# Reading a nanobody interface on a DUF2911 protein

The surface this nanobody covers is a patch of strands and loops on a DUF2911 domain-containing protein from Rhizobacter sp. OV335. It mixes aromatic side chains with charges of both signs.

Target sequence: MVGDVRGKQVQYKLESTRVLAGKFVELHMVDVQVPPRYEARVFIGADKTGKIFAHWLDSFGPEYSVPHGEGSVTSNQIEVRIPYPGGAFRDTFVFLPSSQEWTLTIDAEKAAGEWQHFAAYRLSRP

Starting nanobody: EVQLVESGGGLVEAGGSLRLSCVASGLTFSDYAMAWFRQVPGQEREFVSHISWGGSNTYYADSVKGRFTISRDNAKNAMYLQMNELKPDDTAVYYCAAGRNIRSEDFLSDDALFWGQGTQVTVSS

The two are predicted to dock like this:
Amino acid sequence: MVGDVRGKQVQYKLESTRVLAGKFVELHMVDVQVPPRYEARVFIGADKTGKIFAHWLDSFGPEYSVPHGEGSVTSNQIEVRIPYPGGAFRDTFVFLPSSQEWTLTIDAEKAAGEWQHFAAYRLSRP
Amino acid sequence: EVQLVESGGGLVEAGGSLRLSCVASGLTFSDYAMAWFRQVPGQEREFVSHISWGGSNTYYADSVKGRFTISRDNAKNAMYLQMNELKPDDTAVYYCAAGRNIRSEDFLSDDALFWGQGTQVTVSS
Repeated sequence: MVGDVRGKQVQYKLESTRVLAGKFVELHMVDVQVPPRYEARVFIGADKTGKIFAHWLDSFGPEYSVPHGEGSVTSNQIEVRIPYPGGAFRDTFVFLPSSQEWTLTIDAEKAAGEWQHFAAYRLSRP
Repeated sequence: EVQLVESGGGLVEAGGSLRLSCVASGLTFSDYAMAWFRQVPGQEREFVSHISWGGSNTYYADSVKGRFTISRDNAKNAMYLQMNELKPDDTAVYYCAAGRNIRSEDFLSDDALFWGQGTQVTVSS
């Protein structure tokens, strides 16, 4: 998992695991530096209608674990909105059939309907 | 109308202490990350410190780490900067800012949605 956060290059070790009786996929991201400067555990599940629920827990602490994100799936894309106080974040996962890889883009809401780049990643199989 | 009003600036001898306050009105204070910046005339605003909306995450510029302490009291709609061991290089106008909650050690000036008017801090040698 390689990309940028606000233009600074980052690299994470990524593991994807089905958890909680298969109801969620856990994404475990750990910065490759020692000690890691960032770690996240993201839990993604879908209901019977395909509505996405996402819970983002990371090393910035419990303040950023609420509220949860909600979103949807289309063709090769999962879009999740996390309505943090003071401005939402939008997480967009895109599957690239040609490379069999995912991309993740994270945008921060600057104003209603206006989004600013926060992060972008390419998610490769280990 | 959102207003951020700084106070507590002044003249102090090197090695002394000051406590800055920022009182907010016209917003739901507990929804926002808060930051202190400072500016010397002719220079860009310099990041000093920021604090998460609930107060559990604090970050400092290297130049002030260990000397300055940021805090907030959401019940009073106030943020504070305790400045100890002041140096002449700390002389600047100090600005309060309110901005979006970001998961980053960096609070950039573009993250600020609202700014205060500033308060002068002067440290004499």

Residues are numbered sequentially along each chain, not by an antibody scheme. Initially, the binder's CDR1 touches target P85 and G86, CDR2 gathers around target F60 and E63, and CDR3 reaches both the aromatics and target R6, K8 and D58.

All structures and binding outcomes here are computed predictions, not measurements. Each mutant is compared with the parent sequence, meaning the best design so far. Mutations are always in the binder.

## R103K+S104D

After R103K+S104D, how well is this binder predicted to bind? Probably better than before.

In CDR3, K103 keeps the arginine's salt bridge to target D58, hydrogen bond to Y84 and packing against F60 and Y64, but loses W56. S104 only grazed the target, whereas D104 forms salt bridges with target R6 and K8. These plausibly outweigh a lost hydrogen bond between binder G55 and target E63, though neither mutation is tested alone. Both enter the parent sequence.

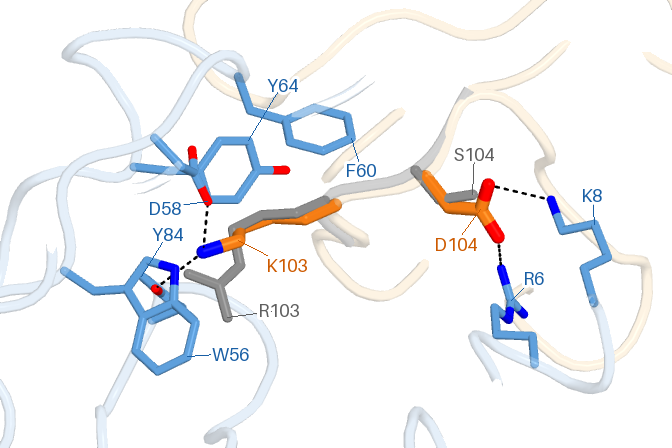
R103K+S104D near target R6, K8, D58 and Y84, with old side chains gray, new ones orange and target residues blue. These views use one predicted model apiece and draw its polar contacts as dashes; some don't hold up in repeat predictions, and the text doesn't count them.

## R100K+D111T

Would you expect R100K+D111T to enhance affinity, reduce it or leave it alone? It is predicted to reduce it sharply.

In the parent's CDR3, R100 rests against target K110 and D111 forms a salt bridge with target R6. The mutant has no reliable pose to inspect. Lysine preserves a charge while threonine removes one, making the R6 bridge a reasonable suspect. The parent stays.

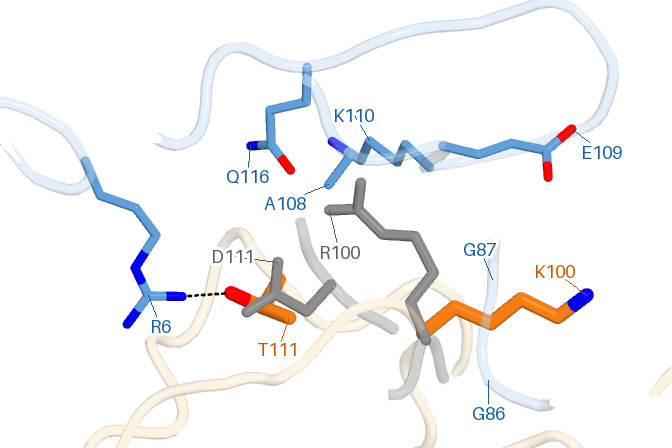
R100K+D111T with target R6, E109, K110 and Q116.

## S52A+D106S

Is S52A+D106S beneficial, detrimental or neutral? Detrimental, by prediction.

In CDR2, S52 hydrogen-bonds to target E63, while A52 merely lies against E63 and Y64. In CDR3, D106 has a salt bridge to target K8 and a backbone hydrogen bond to R6, while S106 only brushes R6. Binder G55 regains its bond to E63, apparently too little compensation. Neither mutation is kept.

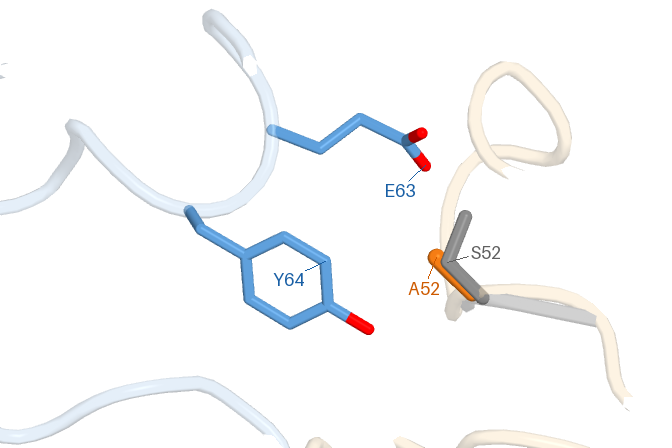
S52A beside target E63 and Y64.

## L108Y+D111W

Is the interaction likely to be reinforced by L108Y+D111W? No, it is likely to be badly undermined.

Both CDR3 positions meet target R6 in the parent, L108 by packing and D111 by charge. Two large aromatics could crowd the arginine, and tryptophan cannot replace the salt bridge, but no dependable pose emerges to confirm this. The parent is unchanged.

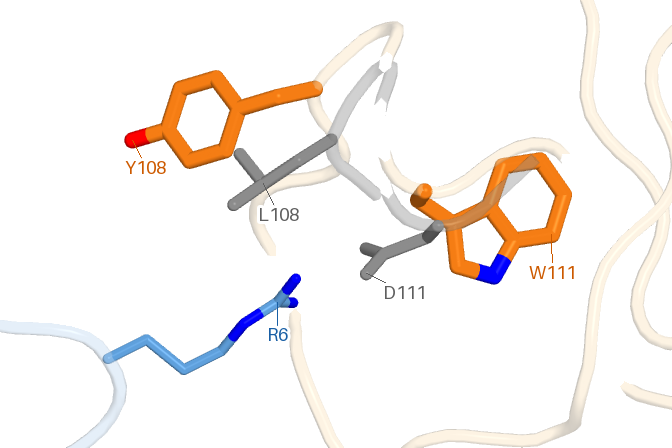
L108Y+D111W near target R6, with the mutant laid onto the parent's pose.

## K103M+D106K

Is the expected effect of K103M+D106K on affinity positive, negative or null? Strongly negative.

The mutant cannot be placed with confidence. Methionine could still pack among the target's aromatics, but lacks the charge K103 offers target D58. Lysine at 106 puts a positive charge where aspartate paired with target K8. Either could explain the decline, and both are dropped.

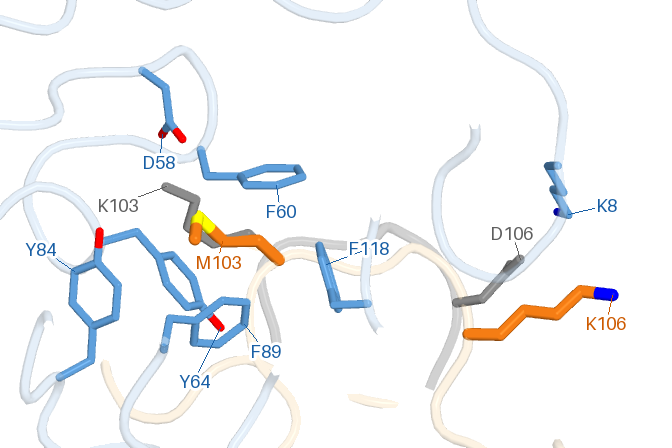
K103M+D106K with target K8, D58, F60, Y64 and Y84.

## W53H+K103R

Is predicted binding gained or reduced with W53H+K103R? Reduced.

W53, in CDR2, packs against target E63, Y64 and P85, and the smaller histidine loses P85. R103 keeps the links to target D58 and Y84 and adds packing against W56, Y84 and F89. Those extra contacts do not rescue the mutant, perhaps because the tryptophan's reach matters more, or because lysine fits better. The parent keeps W53 and K103.

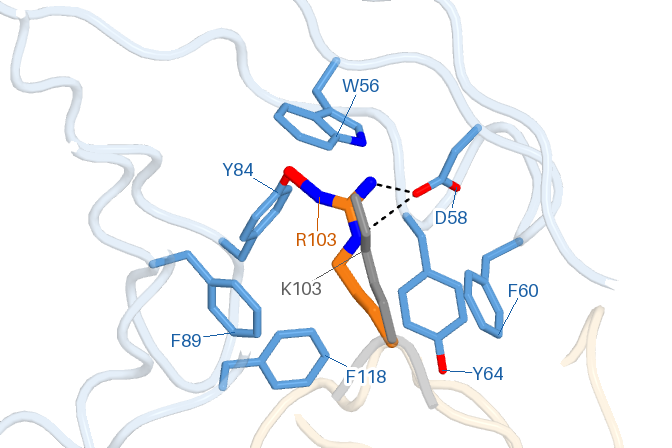
K103R among target W56, D58, F60, Y64, Y84 and F89.

## Y59R+N101W

How well should the binder do after Y59R+N101W? Probably far less well than before.

In the parent, Y59 of CDR2 lies against target F60, and N101 of CDR3 hydrogen-bonds to the backbone of target P85. Arginine removes an aromatic pairing, and tryptophan may be too bulky so near the target's backbone. With no credible pose, these remain guesses. The parent stands.

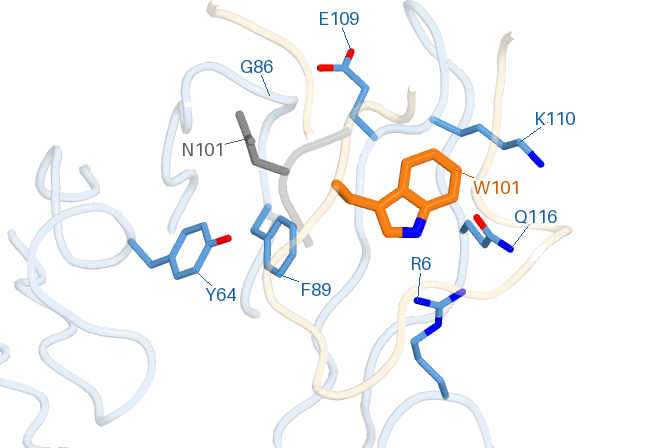
N101W with target Y64, G86, F89 and E109.

## R100G+L108P

Does R100G+L108P count as affinity-enhancing, affinity-reducing or affinity-neutral? The prediction is strongly affinity-reducing.

Glycine removes the side chain that leans on target K110, and proline replaces the leucine against target R6. Since glycine loosens a backbone and proline constrains it, CDR3 may change shape, although the mutant yields no trustworthy pose. Both mutations are discarded.

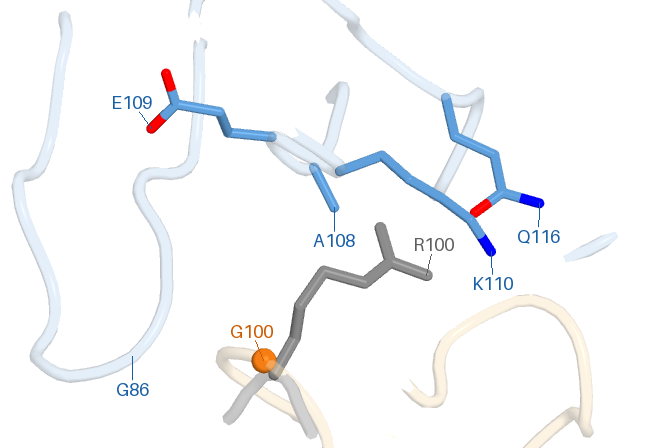
R100G near target G86, E109, K110 and Q116.

## D104Y+L108Y

Which label suits D104Y+L108Y: beneficial, detrimental or neutral? It is predicted to be detrimental.

Y104 packs against target V5, R6 and F118 but gives up the aspartate's salt bridges to R6 and K8. Y108 lies against R6 as leucine did, and binder R100 gains contact with target G86. The likeliest reading is that packing substitutes poorly for charge at 104. The parent is retained.

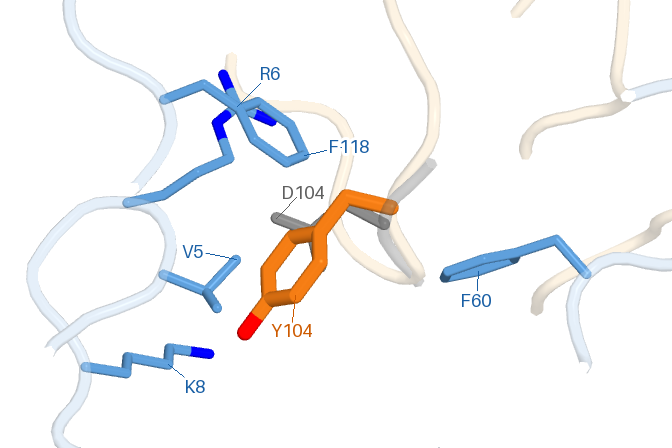
D104Y with target V5, R6, K8 and F118.

## D31G+N101G

Is D31G+N101G likely to reinforce the interaction? Yes, the prediction is that it does so greatly.

Position 31, in CDR1, only skims target P85 and G86 before and after. N101's hydrogen bond to the target P85 backbone gives way to a backbone-to-backbone bond between G101 and target G86. Binder R100 now bonds to the P85 backbone, packs against G86 and uses its own backbone to bond with target K110.

Removing the side chain at 101 may let CDR3 settle against this loop, which would also fit the poor showing of the W101 mutant. A contribution from D31G cannot be excluded. Both glycines join the parent sequence.

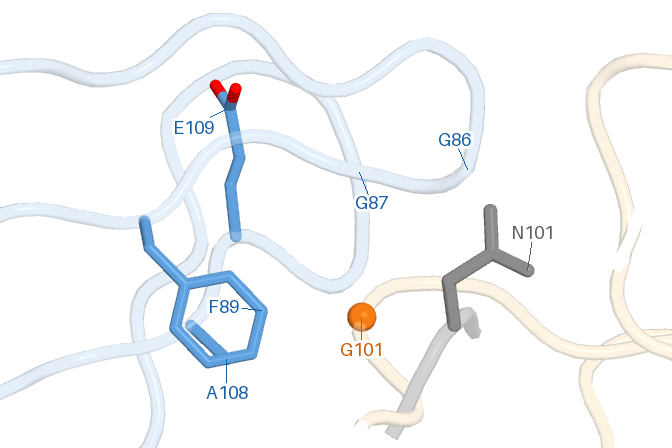
N101G near target G86, G87, F89 and E109, with the old binder laid onto the new pose.

## S52L+L108Y

Will the modelled effect of S52L+L108Y on affinity be positive, negative or null? Positive.

L52 gives up serine's hydrogen bond to target E63 and packs against F60 as well as Y64. CDR2 changes partners: W53 and G54 release E63, while the backbones of G54, G55 and S56 bond to target Y64. Leucine may fill space beside the aromatics that alanine could not.

Y108 still packs against target R6. Its presence here suggests that the partner mutations drove its earlier setbacks, without proving that it helps. Both mutations are carried forward.

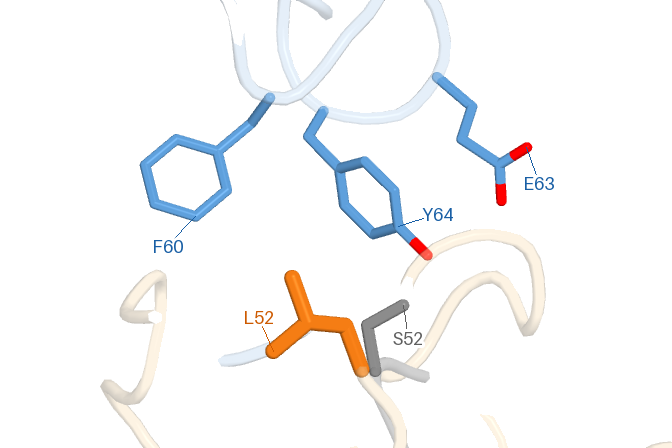
S52L beside target F60, E63 and Y64.

## G54N+Y108F

Does G54N+Y108F gain or lose binding in the prediction? It loses a great deal.

The parent's G54 bonds to target Y64 through its backbone, possibly in a turn that asparagine disturbs. Phenylalanine removes only the hydroxyl from the ring against target R6, and leucine managed there without one. Suspicion therefore leans toward G54N, but there is no convincing pose to check. The parent holds.

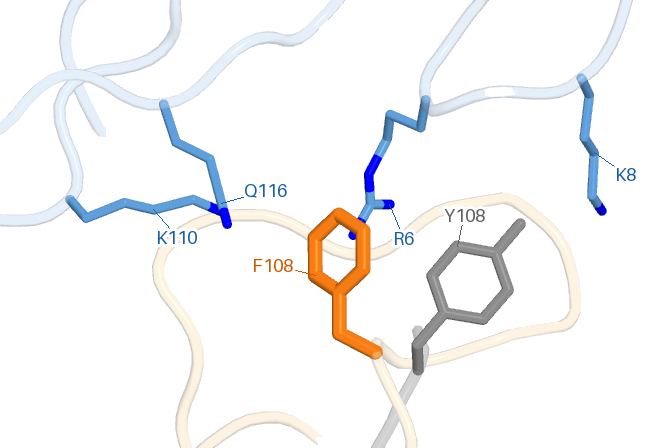
Y108F near target R6 and K8, with the mutant laid onto the parent's pose.

## R100H+K103I

With R100H+K103I, how well is the nanobody expected to bind? Probably much less well.

R100 reaches the target P85 backbone, a long stretch for histidine. K103 sits among target F60, Y64, Y84 and F89, pairing with D58 and hydrogen-bonding to Y84 and the Y64 backbone. Isoleucine, like methionine, supplies only the hydrophobic part of that role. No pose is secure enough to apportion blame, and neither mutation is adopted.

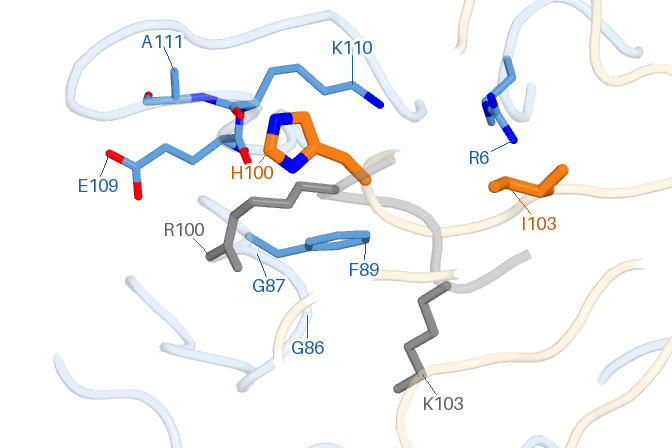
R100H+K103I with target G86, F89, E109 and K110, the mutant laid onto the parent's pose.

## G54Q+D111N

Should G54Q+D111N enhance affinity, reduce it or make no difference? It is predicted to reduce it severely.

Glutamine adds bulk where G54's backbone meets target Y64. Asparagine resembles D111 in shape but lacks the charge for a salt bridge to target R6. The pose is again uncertain, so either or both may be responsible. The parent remains.

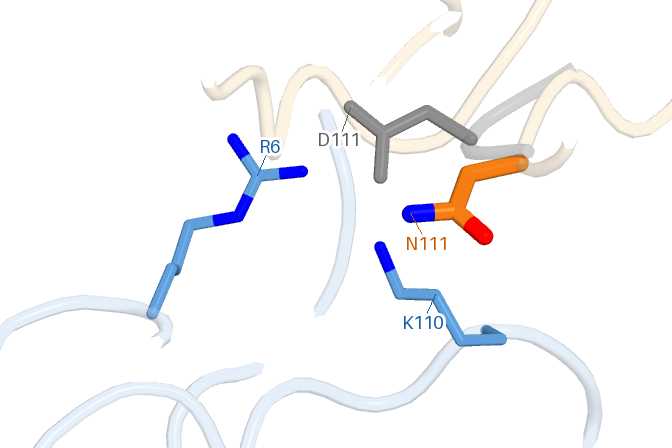
D111N near target R6 and K110, with the mutant laid onto the parent's pose.

## G55Y+D111E

Would you call G55Y+D111E beneficial, detrimental or neutral? Highly detrimental, according to the prediction.

E111 preserves the salt bridge to target R6. Y55's backbone bonds to target E63 instead of Y64, and binder S56 loses a hydrogen bond to Y64. A disturbed CDR2 turn is plausible, as is a poorer fit for the longer acid, but these modest changes do not fully explain so large a drop. The parent is kept.

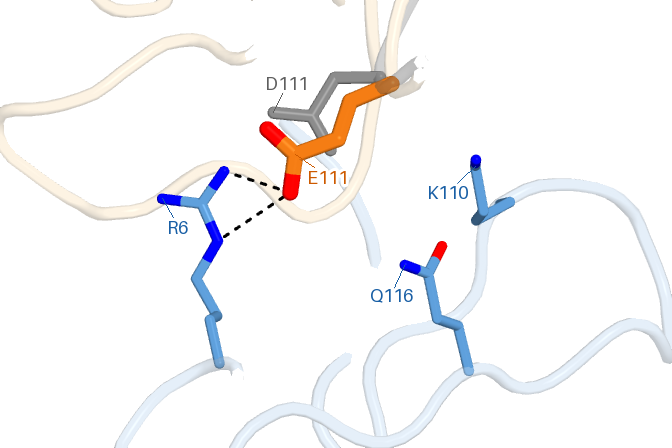
D111E with target R6, K110 and Q116.

## What this target wants

The best design carries D31G+S52L+N101G+R103K+S104D+L108Y. It is predicted to bind far better than the starting nanobody, with a confidently modelled interface.

Final sequence: EVQLVESGGGLVEAGGSLRLSCVASGLTFSGYAMAWFRQVPGQEREFVSHILWGGSNTYYADSVKGRFTISRDNAKNAMYLQMNELKPDDTAVYYCAAGRGIKDEDFYSDDALFWGQGTQVTVSS

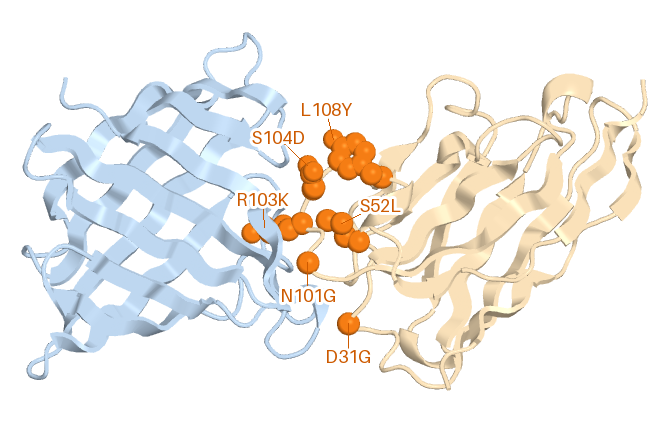
The final complex, with the target pale blue, the binder pale orange and side chains that differ from the start as orange spheres.

Because mutations come in pairs, preferences at single positions are inferences. The predictions favor a long, positive side chain at binder 103, lysine in the best design, reaching past the target's aromatics to D58. Around it they favor acids: D104 and D111 for target R6, and D106 for target K8. The unmutated E105 also pairs with target R37, while leucine or tyrosine at 108 can lie against R6.

Along the target's P85–G86 loop, they favor glycine at 101 beside the long reach of R100. In CDR2, they favor L52 against target F60 and Y64, a large aromatic at 53, and glycines at 54 and 55 whose backbones bond to Y64.

The predictions argue against neutralizing or reversing the charges at 103, 104, 106 and 111, replacing R100, or adding bulk at 54, 55 and 101.